The surface that the binder covers on its target, a heavy-metal chelation domain-containing protein from Sulfolobaceae, combines one exposed strand, two stretches of helix and a loop between them. The binder is a 68-residue minibinder. Everything said here about structure or binding comes from computation; nothing has been tested at the bench.

Target sequence: MKLIEKLISITPEKKVRELVIGLGWTVVLSKYAGMAMTYKSNEEPRNIESLHEIDTRKLAELLKSWNFLEASIGLAAINSTIPPPKSYKVANALDLAFQESKDKTVTMVGYFPGYVDKFMKKARHFYVLELNQNVLNTSKNILFSFAAEEVIPKSDIVILTATTIINKSIERLLQLSKSAKVYLVGPSSPLTDVLFDYGIDVIGGVMVKDEEKLVRAIKNGLHFPFSDYMRRQVLEEVVIEN

Starting binder sequence: MEKRVKIELTLRLRDPEGRVIKKLEEVHEVPSTSLSAVLRLMERKLRGFKEAYEDEGETPNVVVRILN

Predicted starting complex, target first:
């Protein structure tokens, strides 16, 4: 878990102002606001760490947990300590990957609505590898593993959901992606250039515009009935490149 | 006095039009707790809410806020 251990190691001790656990999104407020997808788990919570005087270093250690809800909290805590990147684009990383996809073999790990049909029409070959994060189907997980081993080494472009950090699949997926241009995408993405040392070429994520509006949106169920306009009031989509 | 941890729990059940039809809002102030205890509380409340009201709407949205 070298990438995951690196993310933990760069996390300073900061006071946690709030920990917000929503059905879809988890937020830690420390020096900054950090998000991660709330990855549901059927496992009982195992961390006995006291919440009295909790800090981001202690929460970051949860990223190693195989209880994926705990790992989501860890990733949000790590993200809450990462300063705004010095250089970035206001852009969607999937749009950038799409622009480069003509006559390419593209593999997408994760499901991003509205992009599958676009890639199918433009890429020479397009594969979608999906893990159902909260409905564990052993057959689906086995098929994903076999499919990844077959198609990712052949790919020119690999798009990874940042939730692969939470479920721990990212380490193997990066090993398979050595010959590809790798996009890490989603609001869970750490916006730090340390990831460029691990085979990631482009990071697409978000910067939080307004902490209080973010918490309020999560309390109201960020996905439903949440509009694109309201989301843009709270979050800025950004890209950093190697 | 001993420093306390504030836990705010919000559950909301919505109809298909997005209107809130049931809600539970609780504030707990405790002298000490663990993350695992808070997550178990969240699961118990969500389960109880689903059992009581799931027939009346969509899956409840649940949020736990822990304020330090």
């Amino acid at each position: 878990m070298k990438l995951i251990e690196k993310l933990i190691s760069i996390t300073p001790e900061k006071k946690v102002r709030e920990l917000v656990i929503g059905l879809g999104w988890t937020v830690v407020l420390s020096k900054y606001a950090g998000m991660a997808m709330t990855y549901k788990s059927n496992e009982e919570p195992r961390n006995i760490e006291s919440l009295h005087e909790i800090d981001t270093r202690k929460l970051a250690e949860l990223l190693k947990s195989w209880n994926f809800l705990e790992a989501s909290i860890g990733l949000a805590a790590i993200n809450s300590t990462i300063p705004p990147p010095k250089s970035y684009k206001v852009a969607n990383a999937l749009d950038l990957a799409f622009q480069e996809s003509k006559d390419k073999t593209v593999t997408m790990v994760g499901y991003f609505p509205g992009y599958v049909d676009k890639f199918m029409k433009k890429a020479r070959h397009f594969y979608v590898l999906e893990l159902n994060q909260n409905v564990l189907n052993t057959s689906k997980n086995i098929l994903f593993s076999f499919a990844a081993e077959e198609v990712i080494p052949k790919s020119d472009i690999v798009i990874l959901t940042a939730t692969t950090i939470i479920n721990k699949s990212i380490e193997r997926l990066l090993q398979l992606s050595k010959s590809a241009k790798v996009y890490l995408v989603g609001p869970s993405s750490p916006l730090t250039d340390v990831l460029f040392d691990y085979g990631i070429d482009v990071i697409g994520g978000v910067m939080v515009k307004d902490e209080e509006k973010l918490v309020r949106a999560i309390k109201n169920g960020l996905h439903f009935p949440f509009s694109d306009y309201m989301r843009r009031q709270v979050l800025e989509e950004v890209v950093i490149e190697n | 006095m001993e420093k306390r941890v504030k836990i705010e729990l919000t559950l909301r059940l919505r109809d298909p039009e997005g209107r809130v039809i049931k809600k539970l809002e609780e504030v707990h102030e405790v002298p000490s707790t663990s993350l695992s205890a808070v997550l178990r509380l969240m699961e118990r409340k969500l389960r109880g809410f689903k059992e009581a009201y799931e027939d009346e709407g969509e899956t409840p949205n649940v949020v736990v806020r822990i304020l330090n």

On the target, the strand runs from Arg17 to Gly22, the loop from Glu44 to Ile54, and the helical parts include Leu62, Leu69, Ile73, Val215 and Ile218 to Asn220. The patch is mixed: greasy side chains sit beside charged ones (Glu18, Glu44, Lys219) and beside exposed backbone.

In the starting model, the binder's last strand lies along the target strand. The backbones of binder Val62, Val64 and Ile66 hydrogen-bond with target Leu23, Ile21 and Leu19. Binder Arg65 forms a salt bridge with target Glu18, and the binder's first helix, with Leu35, Leu39 and Met42, covers target Pro45, Leu69, Ile73 and Ile21. Each trial below makes two swaps in the template, meaning the best design so far.

## Trial 1: Pro31 to Asp, Asn68 to His

Together, these swaps are predicted to destabilize the complex, and the template stays as it was. Pro31, in a binder loop, only grazes target His52, and Asp31 has no lasting contact. Asn68, at the binder's C-terminus, matters more in the model: its side chain hydrogen-bonds to the backbone of target Val16, and its own backbone pairs with Arg17. His68 keeps only glancing contacts with Val16, Arg17, Leu51, Glu53 and Ile54. The loss of those hydrogen bonds probably contributes.

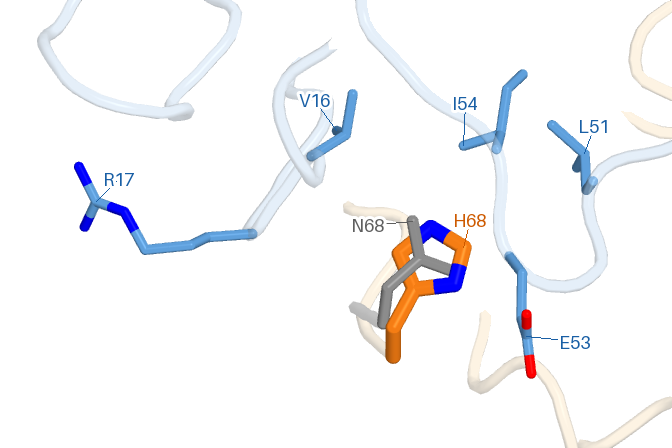
Binder Asn68 to His, with the old side chain in gray, the new one in orange and target residues Val16, Arg17, Leu51, Glu53 and Ile54 in blue. Only one of the repeated predictions is pictured each time, with dashes for its possible hydrogen bonds; the discussion ignores those that don't recur across predictions.

## Trial 2: Ser34 to His, Val62 to Thr

The modelled interaction gets much weaker with this pair, so the template is unchanged. In the template, Ser34 rests on target Ile48 just before the first helix, while Val62, on the last strand, lies against target Leu23 and pairs with its backbone. The model settles on no reliable placement for the variant, so its new contacts cannot be read. One plausible factor is that Thr62 sets a polar hydroxyl against greasy Leu23, but the bulkier His34 could equally be at fault.

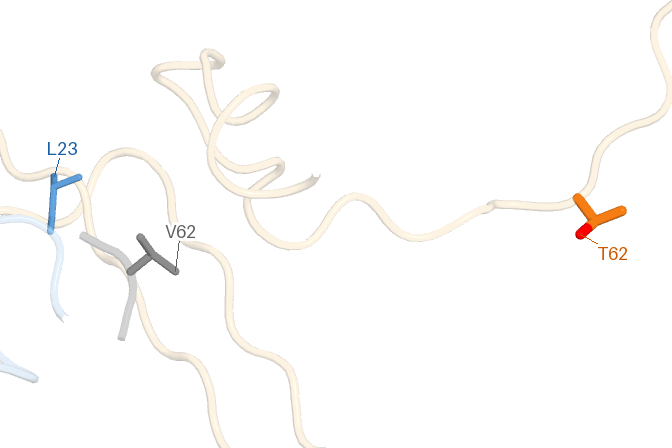
Binder Val62 to Thr, laid onto the earlier design's pose, with target Leu23.

## Trial 3: Leu35 to Met, Asn68 to Gly

This combination is predicted to destabilize the complex severely, and the template carries on without it. Leu35 opens the first helix, lying against target Ile73 while its backbone pairs with Glu49. Asn68 holds the backbone of Val16 and Arg17 as before. The variant has no dependable pose. Gly68 has no side chain to hydrogen-bond to Val16, which may be part of the cause; Met35 is still greasy, and its share is unknown.

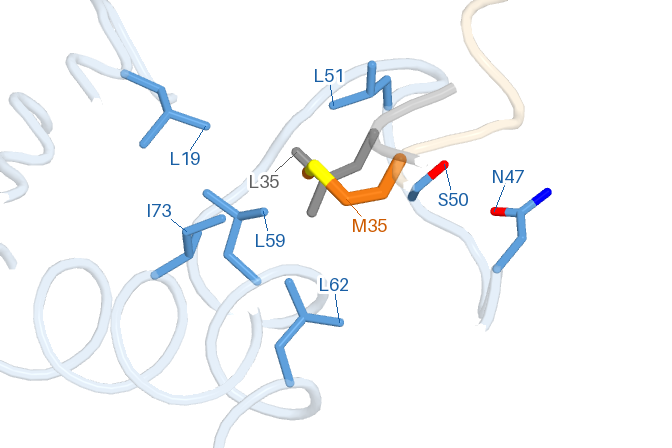
Binder Leu35 to Met, with target residues Leu19, Asn47, Ser50, Leu51, Leu59, Leu62 and Ile73.

## Trial 4: Ala37 to Glu, Asn61 to Glu

Predicted stability is essentially unchanged here, and the template is kept. Position 37, on the first helix, has no lasting target contact with either residue. At the start of the last strand, the Asn61 side chain hydrogen-bonds to the backbone of target Ile218 and Lys219; Glu61 gives that up and lies against Leu23 instead. Neighbouring Val62 loses both its packing and its backbone hydrogen bond with Leu23. On contacts alone a loss would seem likely, so they do not explain the even result.

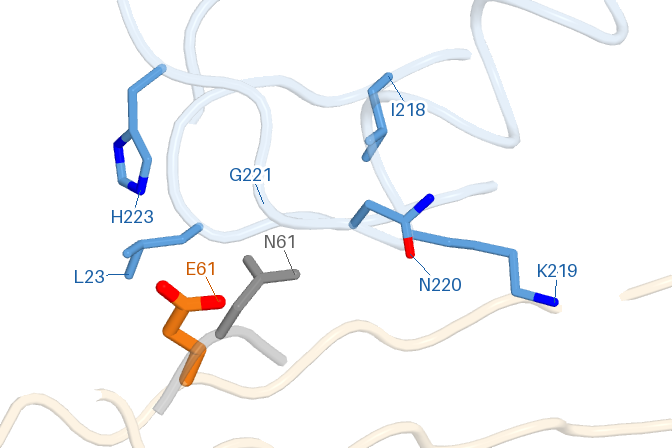
Binder Asn61 to Glu, with target residues Leu23, Ile218, Lys219, Asn220, Gly221 and His223.

## Trial 5: Ile66 to Leu, Asn68 to Ile

A large predicted loss of stability follows from this pair, leaving the template in place. Ile66 sits in the last strand, packed against target Leu19 and Leu51, with its backbone paired to Leu19. Two residues on, Asn68 makes its hydrogen bonds to Val16 and Arg17. No trustworthy pose emerges for the variant. Ile68 has a side chain that cannot hydrogen-bond, a likely handicap beside exposed backbone, though the change at 66 may also contribute.

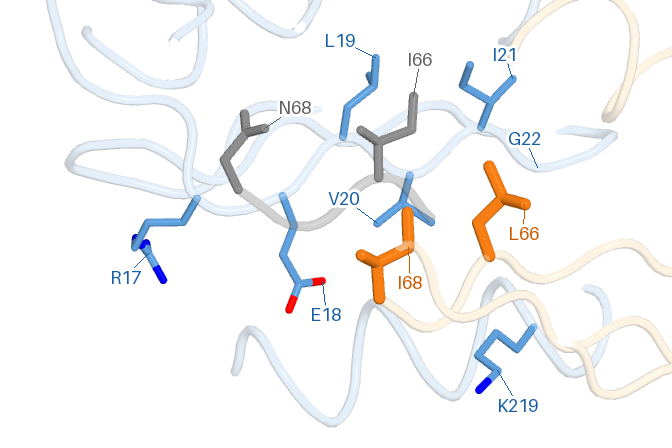
Binder Asn68 to Ile and Ile66 to Leu, laid onto the earlier design's pose, with target residues Arg17, Glu18, Leu19, Val20, Ile21, Gly22 and Lys219.

## Trial 6: Arg14 to Lys, Val38 to Thr

The modelled interaction becomes far weaker, and neither swap enters the template. Arg14, on the binder's first strand, reaches the backbone of target Asn220 with a side-chain hydrogen bond. Val38, on the helix, lightly touches Leu51. With both changed, the binder is not placed with any confidence. Lysine keeps the positive charge but has fewer groups for hydrogen bonding than arginine, which may matter at Asn220; the pairing leaves this unproven.

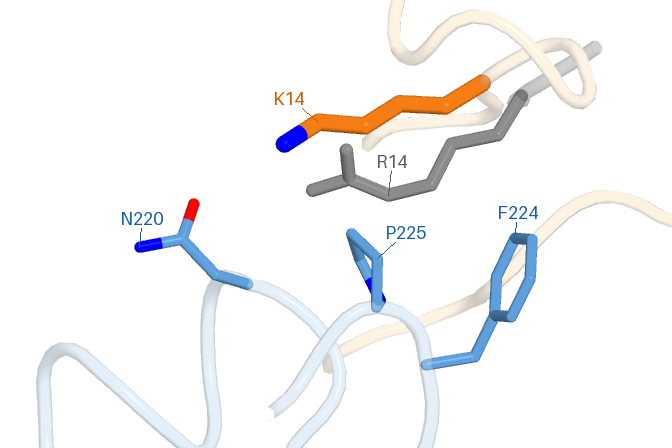
Binder Arg14 to Lys, laid onto the earlier design's pose, with target residues Asn220, Phe224 and Pro225.

## Trial 7: Leu39 to Val, Asn68 to Gln

This pair is predicted to stabilize the complex, and the design carrying both swaps becomes the template. On the helix, Leu39 spans target Pro45, Leu69 and Ile73, whereas the smaller Val39 keeps only Pro45. At the C-terminus, Gln68 retains the backbone pairing with Arg17. Its side chain leaves Val16 and hydrogen-bonds to the backbone of Leu51, Glu53 and Ile54. Elsewhere, Arg14 now packs against Asn220, Leu35 against Pro45 and Arg40 against Glu44. The longer amide side chain of Gln68 is a reasonable source of the predicted gain, but the two swaps were never separated.

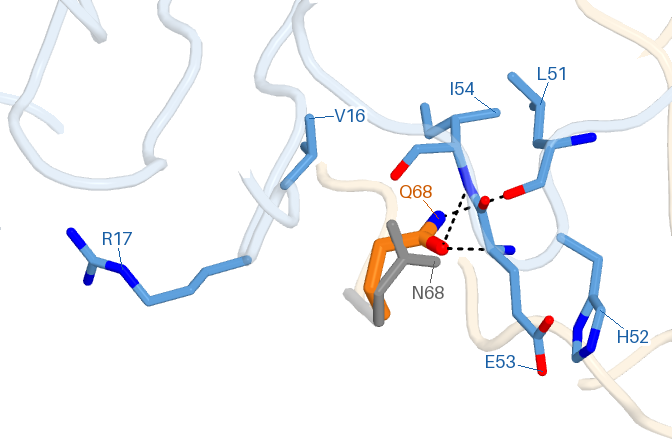
Binder Asn68 to Gln, with target residues Val16, Arg17, Leu51, His52, Glu53 and Ile54.

## Trial 8: Leu35 to His, Ile66 to Leu

Tried on the new template, these swaps are predicted to destabilize the complex by a wide margin, and they are dropped. Leu35 now touches target Pro45, Ile48 and Ile73, and its backbone pairs with Ile48. Ile66 still covers Leu19 and Leu51. The variant's pose is too uncertain to interpret. A polar histidine is probably a poor replacement for leucine among those greasy neighbours, although Leu66 is again present in a failing pair.

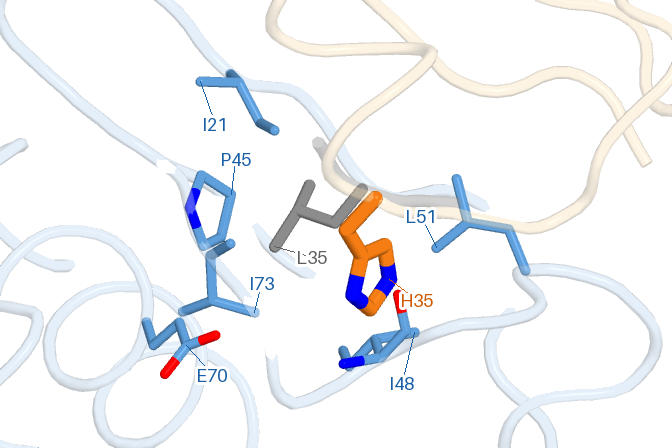
Binder Leu35 to His, laid onto the earlier design's pose, with target residues Ile21, Pro45, Ile48, Leu51, Glu70 and Ile73.

## Trial 9: Val64 to Arg, Leu67 to Ala

Modelled binding drops sharply with this pair, and the template does not change. Both positions lie on the last strand: the backbone of Val64 pairs with target Ile21, and the Leu67 side chain covers part of Glu18. No firm pose is found for the variant. Ala67 is too small to cover Glu18 as leucine does, which may weaken the edge of the contact; the long, charged Arg64 is an equally open suspect.

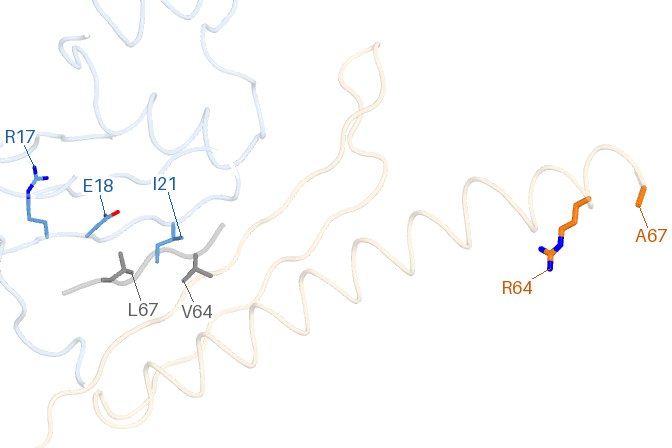
Binder Val64 to Arg and Leu67 to Ala, laid onto the earlier design's pose, with target residues Arg17, Glu18 and Ile21.

## Trial 10: Val5 to Ile, Arg40 to Phe

The pair is predicted to destabilize the complex strongly, so the template keeps Val5 and Arg40. Val5, on the first strand, packs against target His52. Arg40, on the helix, forms a salt bridge with Glu44. The model offers no reliable pose for the variant. Phe40 carries no charge and cannot replace that salt bridge, a probable cost, while this trial alone cannot say what Ile5 does.

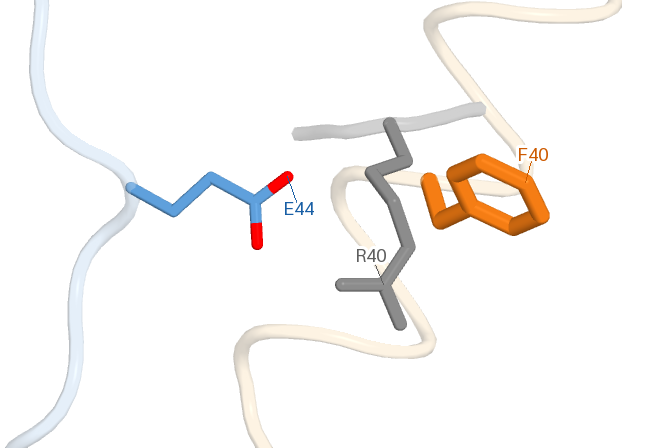
Binder Arg40 to Phe, laid onto the earlier design's pose, with target Glu44.

## Trial 11: Ser36 to Asp, Gln68 to Asn

The modelled interaction is much weaker, and the template retains Ser36 and Gln68. Ser36, near the start of the helix, rests on target Pro45. Gln68 holds the backbone of Leu51, Glu53 and Ile54. The variant has no clear pose. Since Asn68 was already present in the starting design, which had a readable interface, Asp36 draws more suspicion: it brings a negative charge close to Pro45, whose neighbour is Glu44.

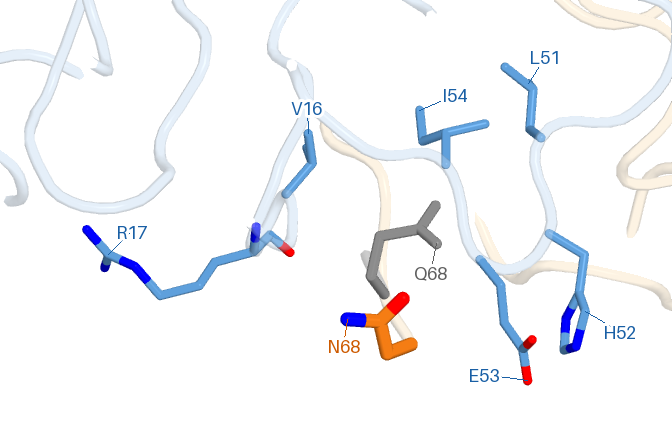
Binder Gln68 to Asn, laid onto the earlier design's pose, with target residues Val16, Arg17, Leu51, His52, Glu53 and Ile54.

## Trial 12: Met42 to Asp, Leu67 to Met

These swaps bring a large predicted loss of stability, and the template stands. Met42, on the helix, packs against target Ile21, and Leu67 against Glu18. Confidence in the variant's pose is too low to follow either contact. Placing a charged aspartate against greasy Ile21 is the more obvious mismatch, though Met67 is not cleared.

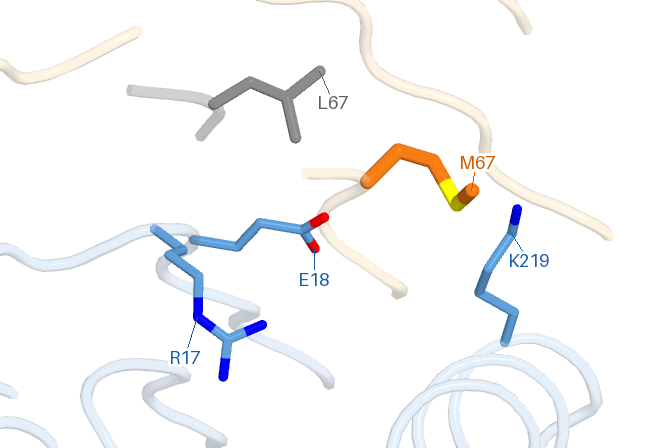
Binder Leu67 to Met, laid onto the earlier design's pose, with target residues Arg17, Glu18 and Lys219.

## Trial 13: Leu35 to Glu, Arg65 to Asn

Again the complex is predicted to be far less stable, and the template is untouched. Leu35 has its greasy contacts with target Pro45, Ile48 and Ile73. Arg65, on the last strand, forms a salt bridge with Glu18 and covers Val20 and Val215, despite having a like charge near Lys219. The variant cannot be placed reliably. Charge fits both losses: Glu35 adds one among greasy residues, and Asn65 removes the one that answers Glu18.

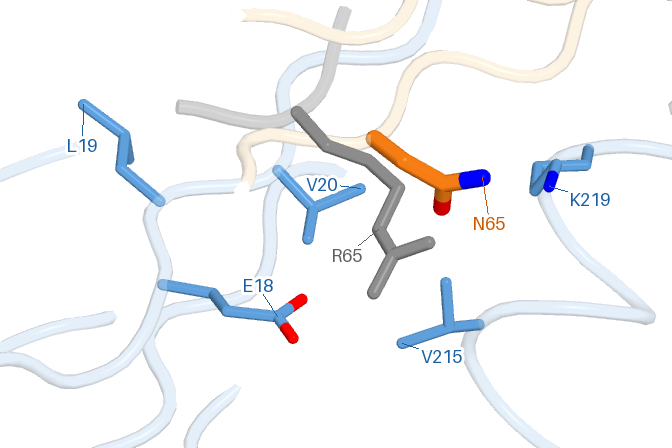
Binder Arg65 to Asn, laid onto the earlier design's pose, with target residues Glu18, Leu19, Val20, Val215 and Lys219.

## Trial 14: Met42 to Leu, Leu67 to Phe

Even this pair is predicted to destabilize the complex greatly, and the template remains. The template contacts are Met42 on target Ile21 and Leu67 on Glu18, and the variant gives no pose from which to read replacements. Both new side chains are greasy, so loss of hydrophobic character is not the answer. The contacts leave the result unexplained.

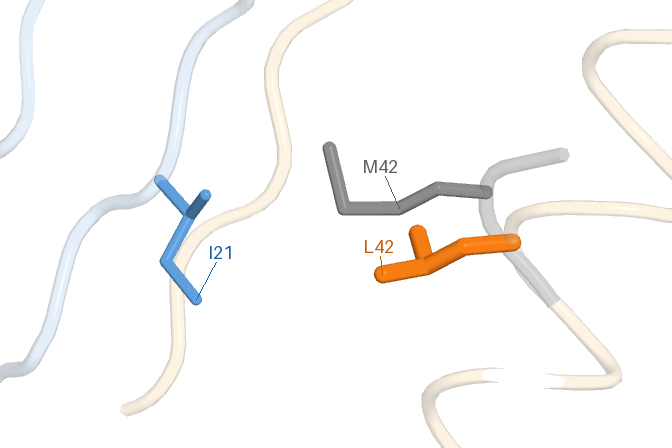
Binder Met42 to Leu, laid onto the earlier design's pose, with target Ile21.

## Trial 15: Arg4 to Met, Val5 to Ile

This pair is predicted to stabilize the complex, and the design with both swaps becomes the template. Residue 4, in the loop before the first strand, has no lasting target contact as either Arg or Met. Residue 5 packs against target His52 both before and after. Isoleucine is slightly larger than valine and may cover His52 more fully, but the listed contacts do not change, so the source of the gain remains uncertain.

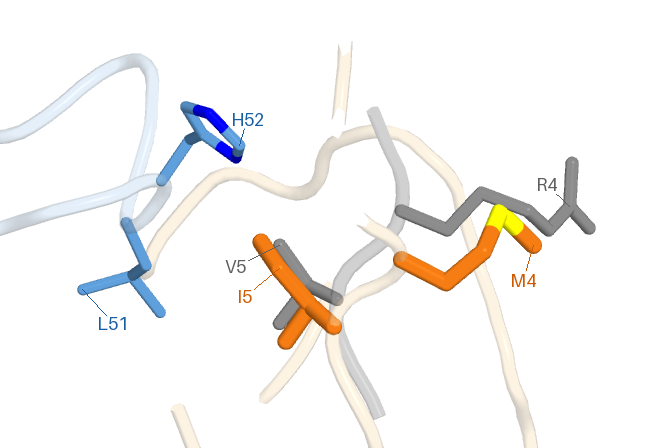
Binder Val5 to Ile and Arg4 to Met, with target residues Leu51 and His52.

## The final design

The last template is the best design overall, and its complex is predicted to be far more stable than the starting one. It carries four swaps: Arg4 to Met, Val5 to Ile, Leu39 to Val and Asn68 to Gln.

Final binder sequence: MEKMIKIELTLRLRDPEGRVIKKLEEVHEVPSTSLSAVVRLMERKLRGFKEAYEDEGETPNVVVRILQ

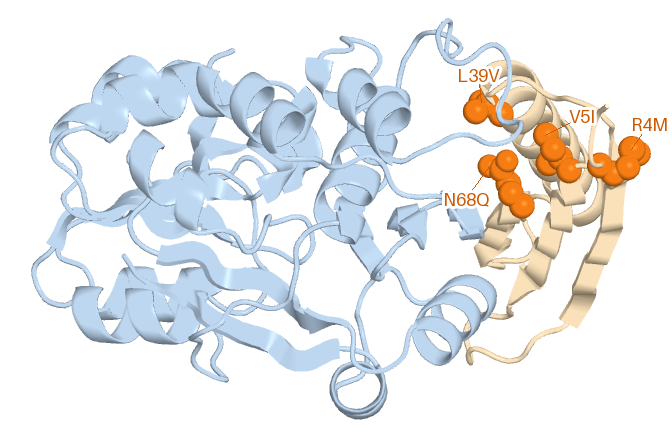
The whole final complex, with the target in pale blue, the binder in pale orange and the side chains that differ from the start as orange spheres.

## What this target wants from a binder

The predictions favor a binder strand laid along target residues Arg17 to Leu23. Within it, Ile66 covers Leu19 and Leu51, and both pairs containing Leu66 fail. Arg65 supplies a positive charge for Glu18. Leu67 covers Glu18 as well, and Ala, Met and Phe there all appear in failing pairs. At the strand's end, position 68 favors a side chain that can hydrogen-bond to exposed backbone: Gln is in a winning pair, while His, Gly and Ile are in losing ones.

On the helix, the predictions favor greasy residues facing Pro45, Ile73 and Ile21. Leu35 and Met42 are best left alone, since even greasy replacements sit in failing pairs, while position 39 tolerates the smaller Val. Arg40 suits Glu44. On the first strand, Arg14 suits the backbone of Asn220, and Ile5 is acceptable against His52, although it also appears in one failing pair.

The things to avoid are new charges or polar groups facing the greasy patch, and the loss of the arginines that meet Glu18, Glu44 and Asn220. Because every trial changed two residues, these are leanings about single positions, not proofs.